The target was a response regulator receiver protein from Solidesulfovibrio.

Target sequence: MTSERIRVLIIDDEALLGLAAQDYLEDEGRFEAFVAEDAESGLDLLRRQAIDVCLVDLRLPGSSGIEFMLQAQDLYPALRFLVHTGSPEEQFPKAIMQDIPGFRGVLYKPVADMEVIVRALDNALR

Starting minibinder sequence: MRERIRALIEEILSFDIEELSEPGQKLWRFFFMLANMVPGTSAERLKRYVDKAIEIARRHKNEAFLKILLRMLAVVEELRREEQ

The predicted pose of the binder on its target:
Amino acid sequence: MTSERIRVLIIDDEALLGLAAQDYLEDEGRFEAFVAEDAESGLDLLRRQAIDVCLVDLRLPGSSGIEFMLQAQDLYPALRFLVHTGSPEEQFPKAIMQDIPGFRGVLYKPVADMEVIVRALDNALR
Amino acid sequence: MRERIRALIEEILSFDIEELSEPGQKLWRFFFMLANMVPGTSAERLKRYVDKAIEIARRHKNEAFLKILLRMLAVVEELRREEQ
């Protein structure tokens, strides 16, 4: 019997989006969601809480989501990542993908339907 | 009541996101996502979201959004009373 929920860390400074995403994912029933508003808080949470997948904004206060993913992957080799970004011009360089082996895809803001995020999370965890 | 809330969200979404300040763009993107969630979101959660959006709109002096959000809050409060 599978009893453990999938633990998702949302790293995003858009407070309303993080709150609503957390609410939606927990109502869906298979997820336990945590929110951090910057990279430092995200890394602190990873030290205290087992996390299966991160949903990471590339633009964070004082740093970048790429820097967060590099640091987190180095510390937690099994951790997976989805990028959730509002900047369609930003490219996720292929060379950096080798340094983030847990990278599983990109979602562009705005997402009109939270089911898109749920499906991406499911795919990231296969 | 939720139809009236959705109509007020559409008023926010009628703004050109490219002409909005960065905080305005964040509010616009949030309401873009919320529009599809209104039927499944409790009145209490809608109140929390709208209260936070009002706080952001006031802090950044977005008067156009603030006017819409205050009307939205009134509808959400009526919905809350009906659902209690």

All structures and outcomes here were computed, so "better" and "worse" describe predicted interfaces and not measured affinities.

The first variant, A53Y in binder helix 3, was predicted to bind far worse than the starting design, which served as the reference. A53 had only grazed the target's L16, and with tyrosine there the complex could not be modelled with confidence. The ring may have been too bulky for the space beside that leucine.

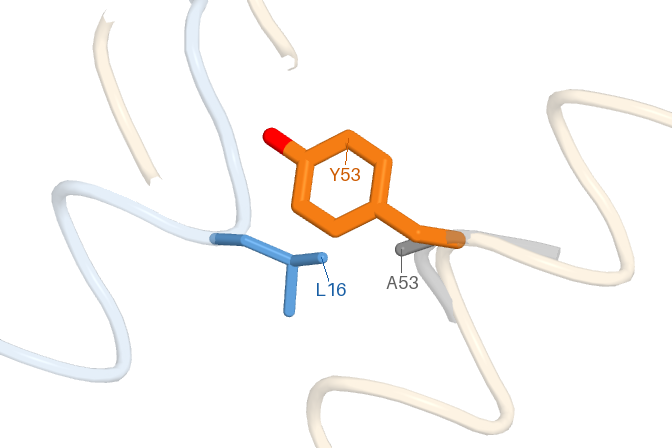
A53Y near the target's L16, with the old side chain in gray, the new one in orange and target residues in blue. Each close-up shows one of several predicted models, with close polar atoms joined by dashes; the text counts only contacts that most of the models share.

With A53R, the modelled interaction also became much weaker. In place of alanine's faint touch on target L16 came a long, charged side chain, and no reliable pose emerged. Arginine probably suited this nonpolar spot in neither size nor charge.

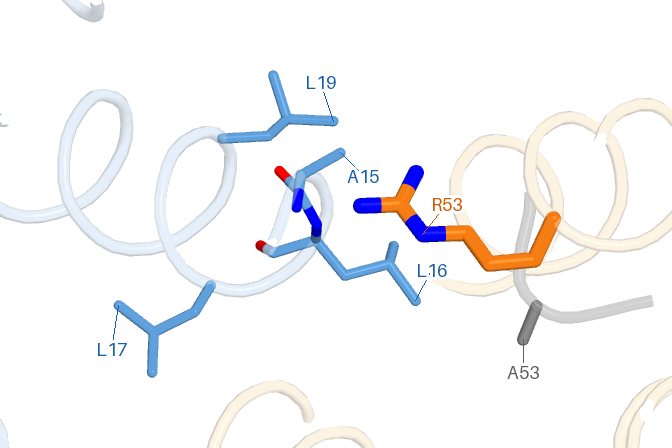
A53R laid onto the reference pose, with target A15, L16, L17 and L19.

M33Y, in binder helix 2, was predicted to bind better. Methionine had rested against the target's L17 and M114. Tyrosine kept those contacts, extended the packing to H84, P110 and V111, and formed hydrogen bonds to H84 and the backbone of V111. A ring tipped with a hydroxyl appeared to suit a site that offered both nonpolar walls and polar partners. This variant became the reference.

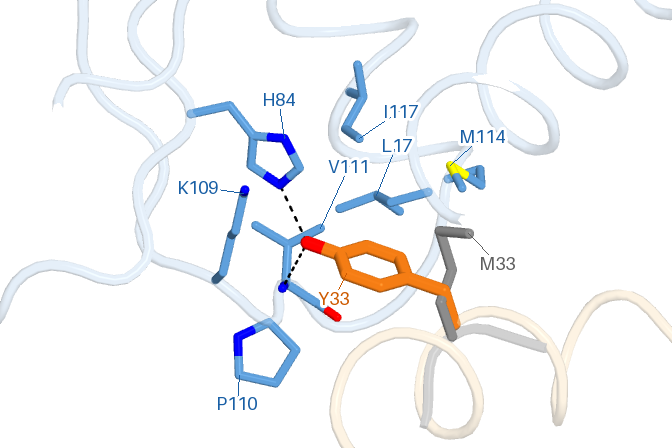
M33Y among target residues including L17, H84, P110, V111 and M114.

The predicted effect of Y33I/Y49Q was strongly negative, and the binder had no dependable placement. Isoleucine could not supply the hydrogen bonds of Y33. Glutamine lacked the ring that Y49, in helix 3, had laid against the target's L16, L19 and A20 while hydrogen bonding to D23. Either loss could have mattered, and the variant did not separate them.

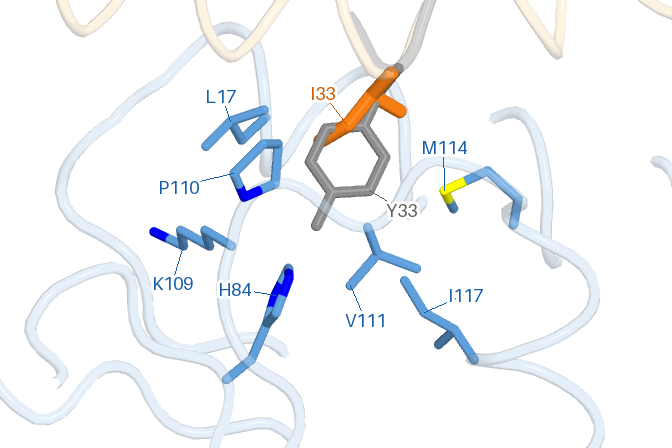
The Y33I mutation of this pair, with target residues including L17, H84, V111 and M114.

M37F, in helix 2, weakened the modelled interaction. The methionine had lain against target Y24 and M114, whereas phenylalanine met D113 instead, and the binder's Y33 lost its contact with P110. The rigid ring seemed unable to settle where the flexible chain had fitted, although both were hydrophobic.

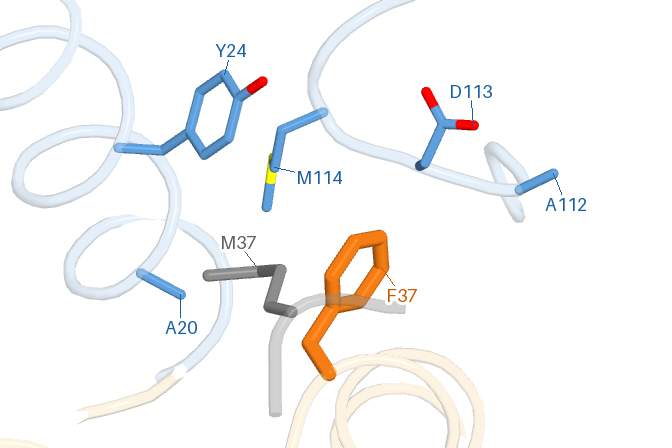
M37F with target A20, Y24, A112, D113 and M114.

R45M was predicted to bind much worse. From helix 3, R45 had leaned on the target's D23 and formed salt bridges with D23 and D27. Methionine offered a long chain without the charge, and the model found no convincing pose, which suggested that pairing with this acidic patch helped to position the binder.

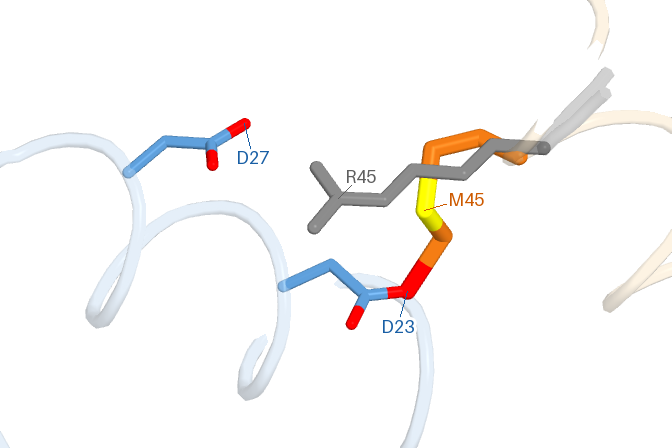
R45M beside the target's D23 and D27.

For M37Q/A53G, the predicted effect was large and negative. Q37 merely brushed target A112, giving up methionine's packing on Y24 and M114, while G53 stayed in marginal contact with L16, as alanine had. The binder's Y33 picked up A20 but lost P110 and both its packing and its hydrogen bond with H84. A polar amide at a nonpolar site and a helix-loosening glycine were both plausible causes.

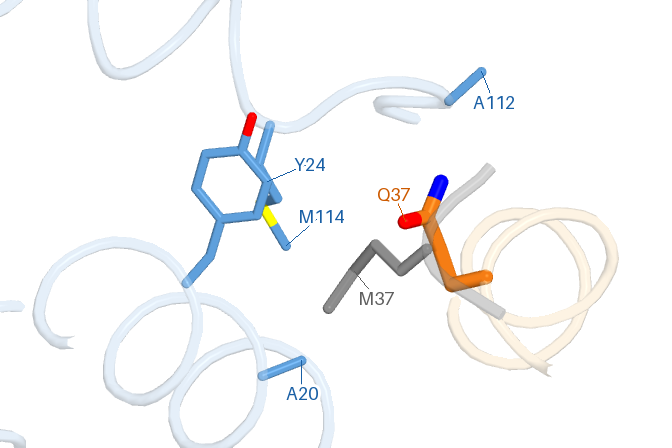
The M37Q mutation of this pair, with target A20, Y24, A112 and M114.

A53V was predicted to bind worse. Valine made real contact with the target's L16, which alanine had hardly reached, but the binder's Y49 lost its own hold on that leucine. Even a modest increase in size appeared to crowd a useful neighbor.

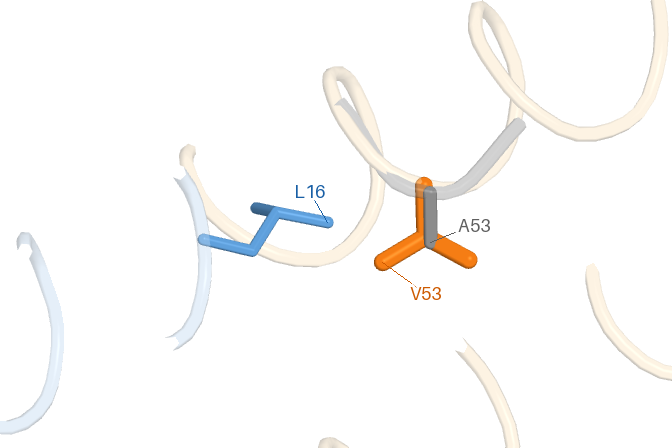
A53V next to target L16.

The modelled interaction was far weaker with A53L. Leucine settled against target L16, and further contacts appeared between binder F30 and target L17 and between binder R48 and target L19. These gains did not explain the result. Together with the tyrosine, arginine and valine variants, it suggested that position 53 had little room for anything larger than alanine.

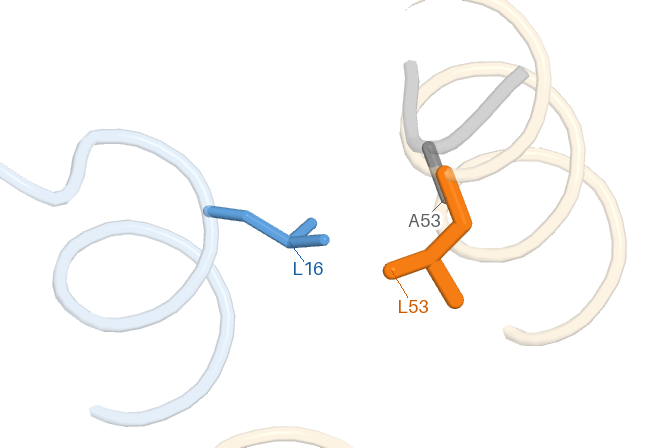
A53L next to target L16.

F32V, in helix 2, left predicted binding about the same. Valine touched the target's P110 just as phenylalanine had in the reference, although the binder's Y33 no longer packed against H84. A smaller hydrophobic group seemed sufficient to cover the proline. With no clear gain, the mutation was not carried forward.

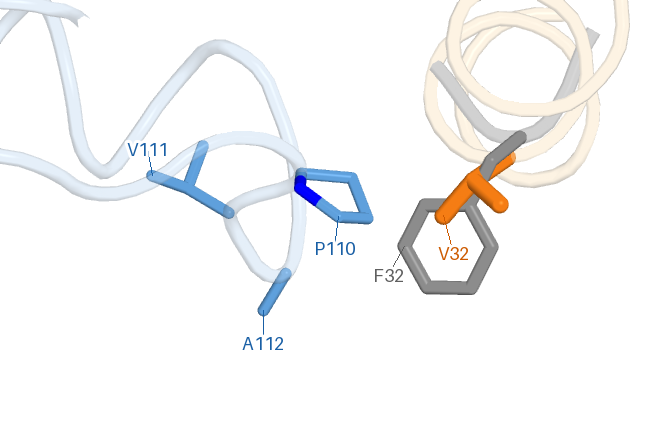
F32V with target P110, V111 and A112.

R45Q had a strongly negative predicted effect and left the pose uncertain. Glutamine could donate hydrogen bonds, but it was shorter than arginine and neutral, so it could not reproduce the salt bridges to target D23 and D27. Polarity alone was apparently not enough.

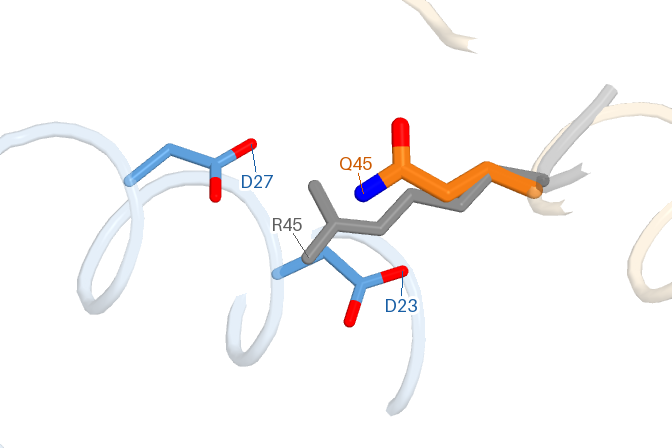
R45Q beside the target's D23 and D27.

E22V made no appreciable difference to the modelled interaction. Neither glutamate nor valine at this helix 2 position kept up a contact with the target, which probably explained why removing a charge mattered so little. The reference retained E22.

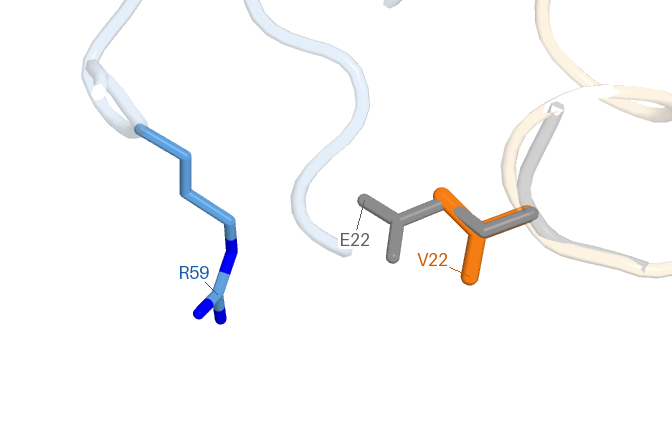
E22V and the target's R59.

R45F was predicted to bind far worse, again without a trustworthy pose. An aromatic ring had no positive charge to offer target D23 and D27 in place of arginine's salt bridges. Flexible nonpolar, neutral polar and aromatic replacements had now all fared badly, pointing to charge as the likely requirement.

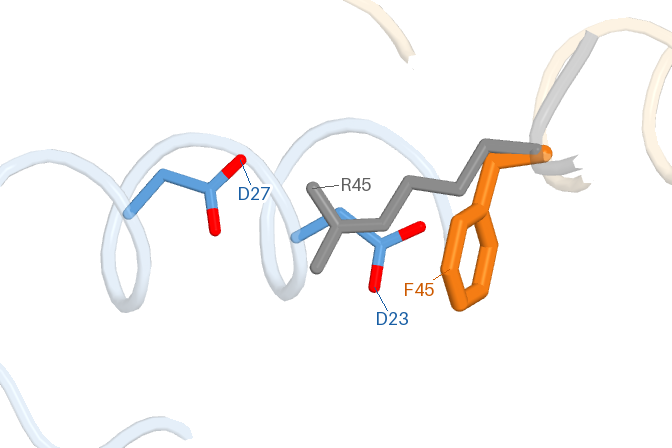
R45F laid onto the reference pose, with target D23 and D27.

The double mutation Y49I/K52P made the modelled interaction much weaker, and no credible arrangement of the complex was found. Isoleucine removed the ring that had covered target L16, L19 and A20, along with the hydroxyl available to D23. Proline replaced a lysine that had lain on L16, and it may also have distorted helix 3. The loss could not be assigned to either mutation alone.

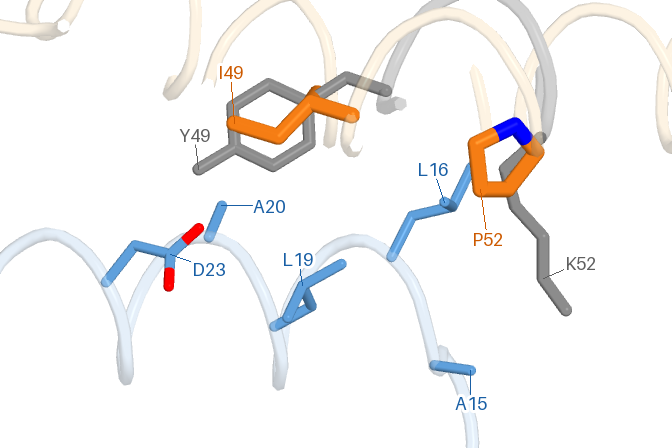
Y49I/K52P with target A15, L16, L19, A20 and D23.

Y49W had a large negative effect on predicted binding. Tryptophan still contacted the target's L19 and A20, and it both packed on and hydrogen bonded to D23, but it no longer reached L16. Keeping an aromatic ring and a hydrogen bond donor was therefore insufficient. The particular shape of tyrosine probably mattered, allowing it to span from L16 to D23.

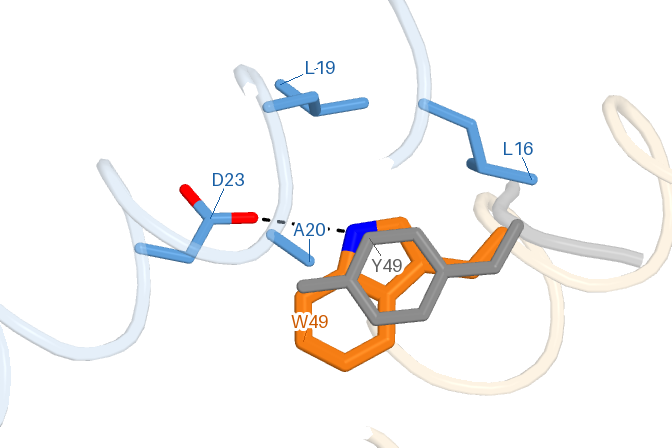
Y49W with target L16, L19, A20 and D23.

F32M/Y49F was predicted to bind much worse and could not be placed with confidence. Methionine replaced the ring that had touched target P110, and F49 lacked the hydroxyl needed for the hydrogen bond to D23. The earlier tolerance of valine at position 32 made the missing hydroxyl the likelier cause, but Y49F was not tested alone.

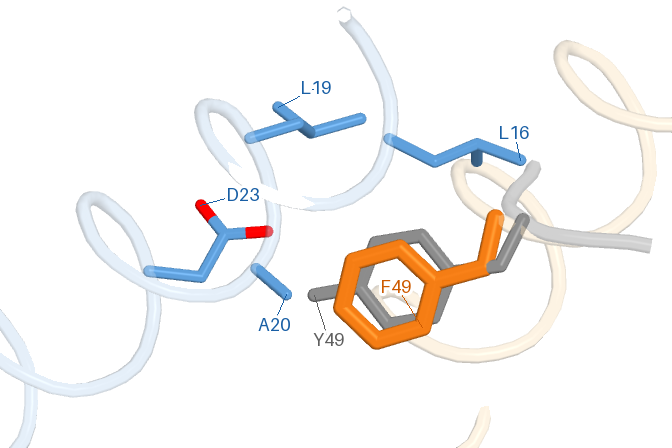
The Y49F mutation of this pair, with target L16, L19, A20 and D23.

K52M strengthened the modelled interaction. Lysine had packed only against the target's L16, whereas methionine lay across A15, L16 and L19, and the binder's R48 also gained contact with L19. An uncharged chain of similar length seemed a closer match for this hydrophobic face of the target helix. The variant, now carrying M33Y/K52M, became the reference.

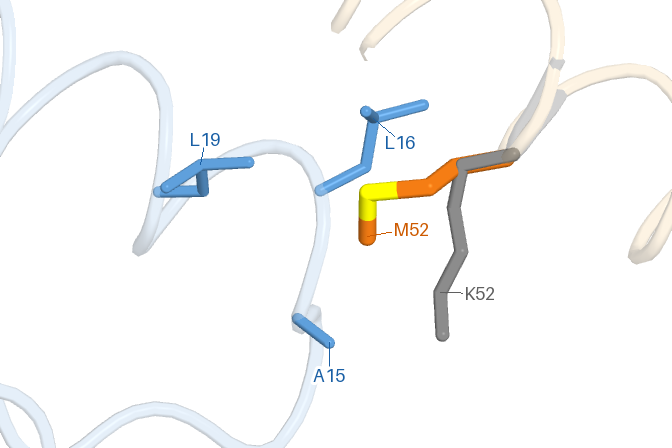
K52M with target A15, L16 and L19.

The reversion Y33M was predicted to bind far worse. Methionine retained target L17 and M114 but gave up the packing on H84, P110, V111 and D113, as well as the hydrogen bonds to H84 and the V111 backbone. Elsewhere in the binder, M37 lost contact with target M114, and N36 gained a hydrogen bond to the backbone of target A112, which evidently did not compensate. This supported the role of Y33 as an anchor.

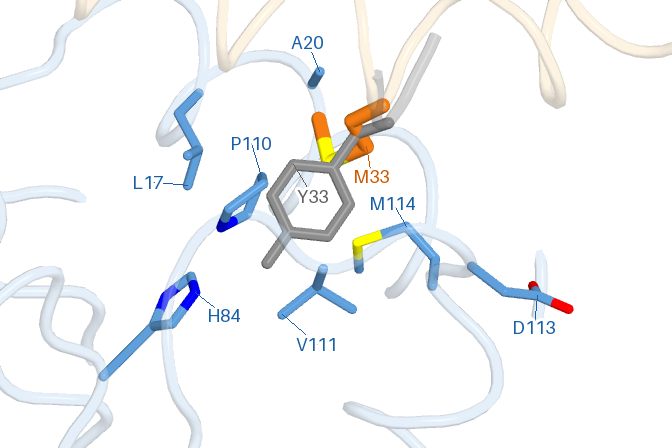
Y33M among target residues including L17, H84, P110, V111 and M114.

F30V/A35E, both in helix 2, had a positive predicted effect. F30 had contacted the target's L16 and A20. The smaller valine contacted L16 and L17, and the binder's M37 took up packing on A20. Position 35 had no lasting target contact as either alanine or glutamate. Trimming the ring may have let the helix sit more snugly, but an indirect contribution from E35 could not be excluded. Both mutations were carried forward.

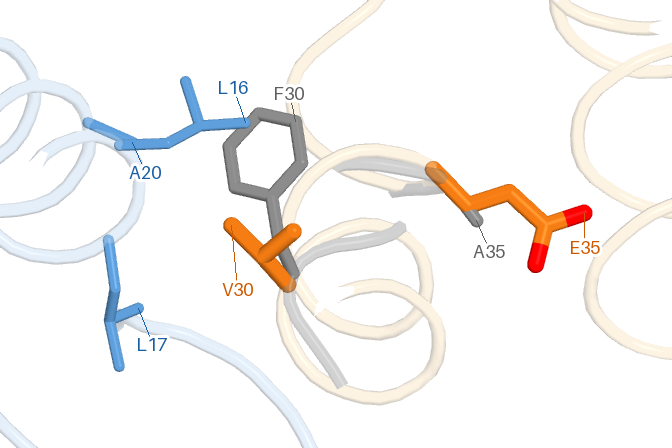
F30V/A35E with target L16, L17 and A20.

That variant was the best design overall. It carried F30V/M33Y/A35E/K52M, had a confidently modelled interface and was predicted to bind far better than the starting design.

Final minibinder sequence: MRERIRALIEEILSFDIEELSEPGQKLWRVFFYLENMVPGTSAERLKRYVDMAIEIARRHKNEAFLKILLRMLAVVEELRREEQ

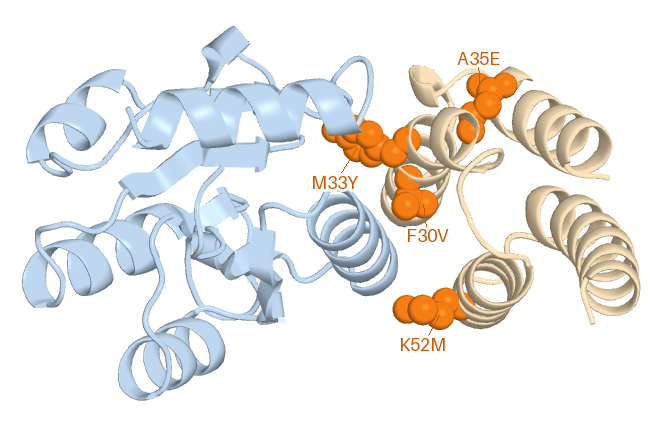
The final complex, with the target in pale blue, the binder in pale orange and the side chains that differ from the start as orange spheres.

Taken together, the predictions favored a binder that covered the target's nonpolar surface with closely fitting side chains and met its polar groups at specific points. Binder position 33 called for tyrosine, packing among target L17, H84, P110, V111 and M114 and hydrogen bonding to H84 and the V111 backbone. Position 49 also favored tyrosine, lying over L16, L19 and A20 and bonding to D23. Position 45 favored arginine, with the charge and reach to pair with D23 and D27.

Around these anchors, the models preferred methionine at binder position 37, against target A20, Y24 and M114, and at position 52, against A15 and L16. Valine fitted at position 30, though it was tested only alongside E35, and position 32 accepted either phenylalanine or valine over P110. The binder's K26 salt bridge to target D13 and its R29 packing on K109 and P110 were present at both the start and the end, but were never probed.

The predictions argued against neutral residues at position 45, methionine at 33, phenylalanine at 37, tryptophan at 49 and anything larger than alanine at 53. Added bulk was favorable at position 33, where it brought both packing and hydrogen bonds, but extra hydrophobic contact alone did not ensure a stronger modelled interaction.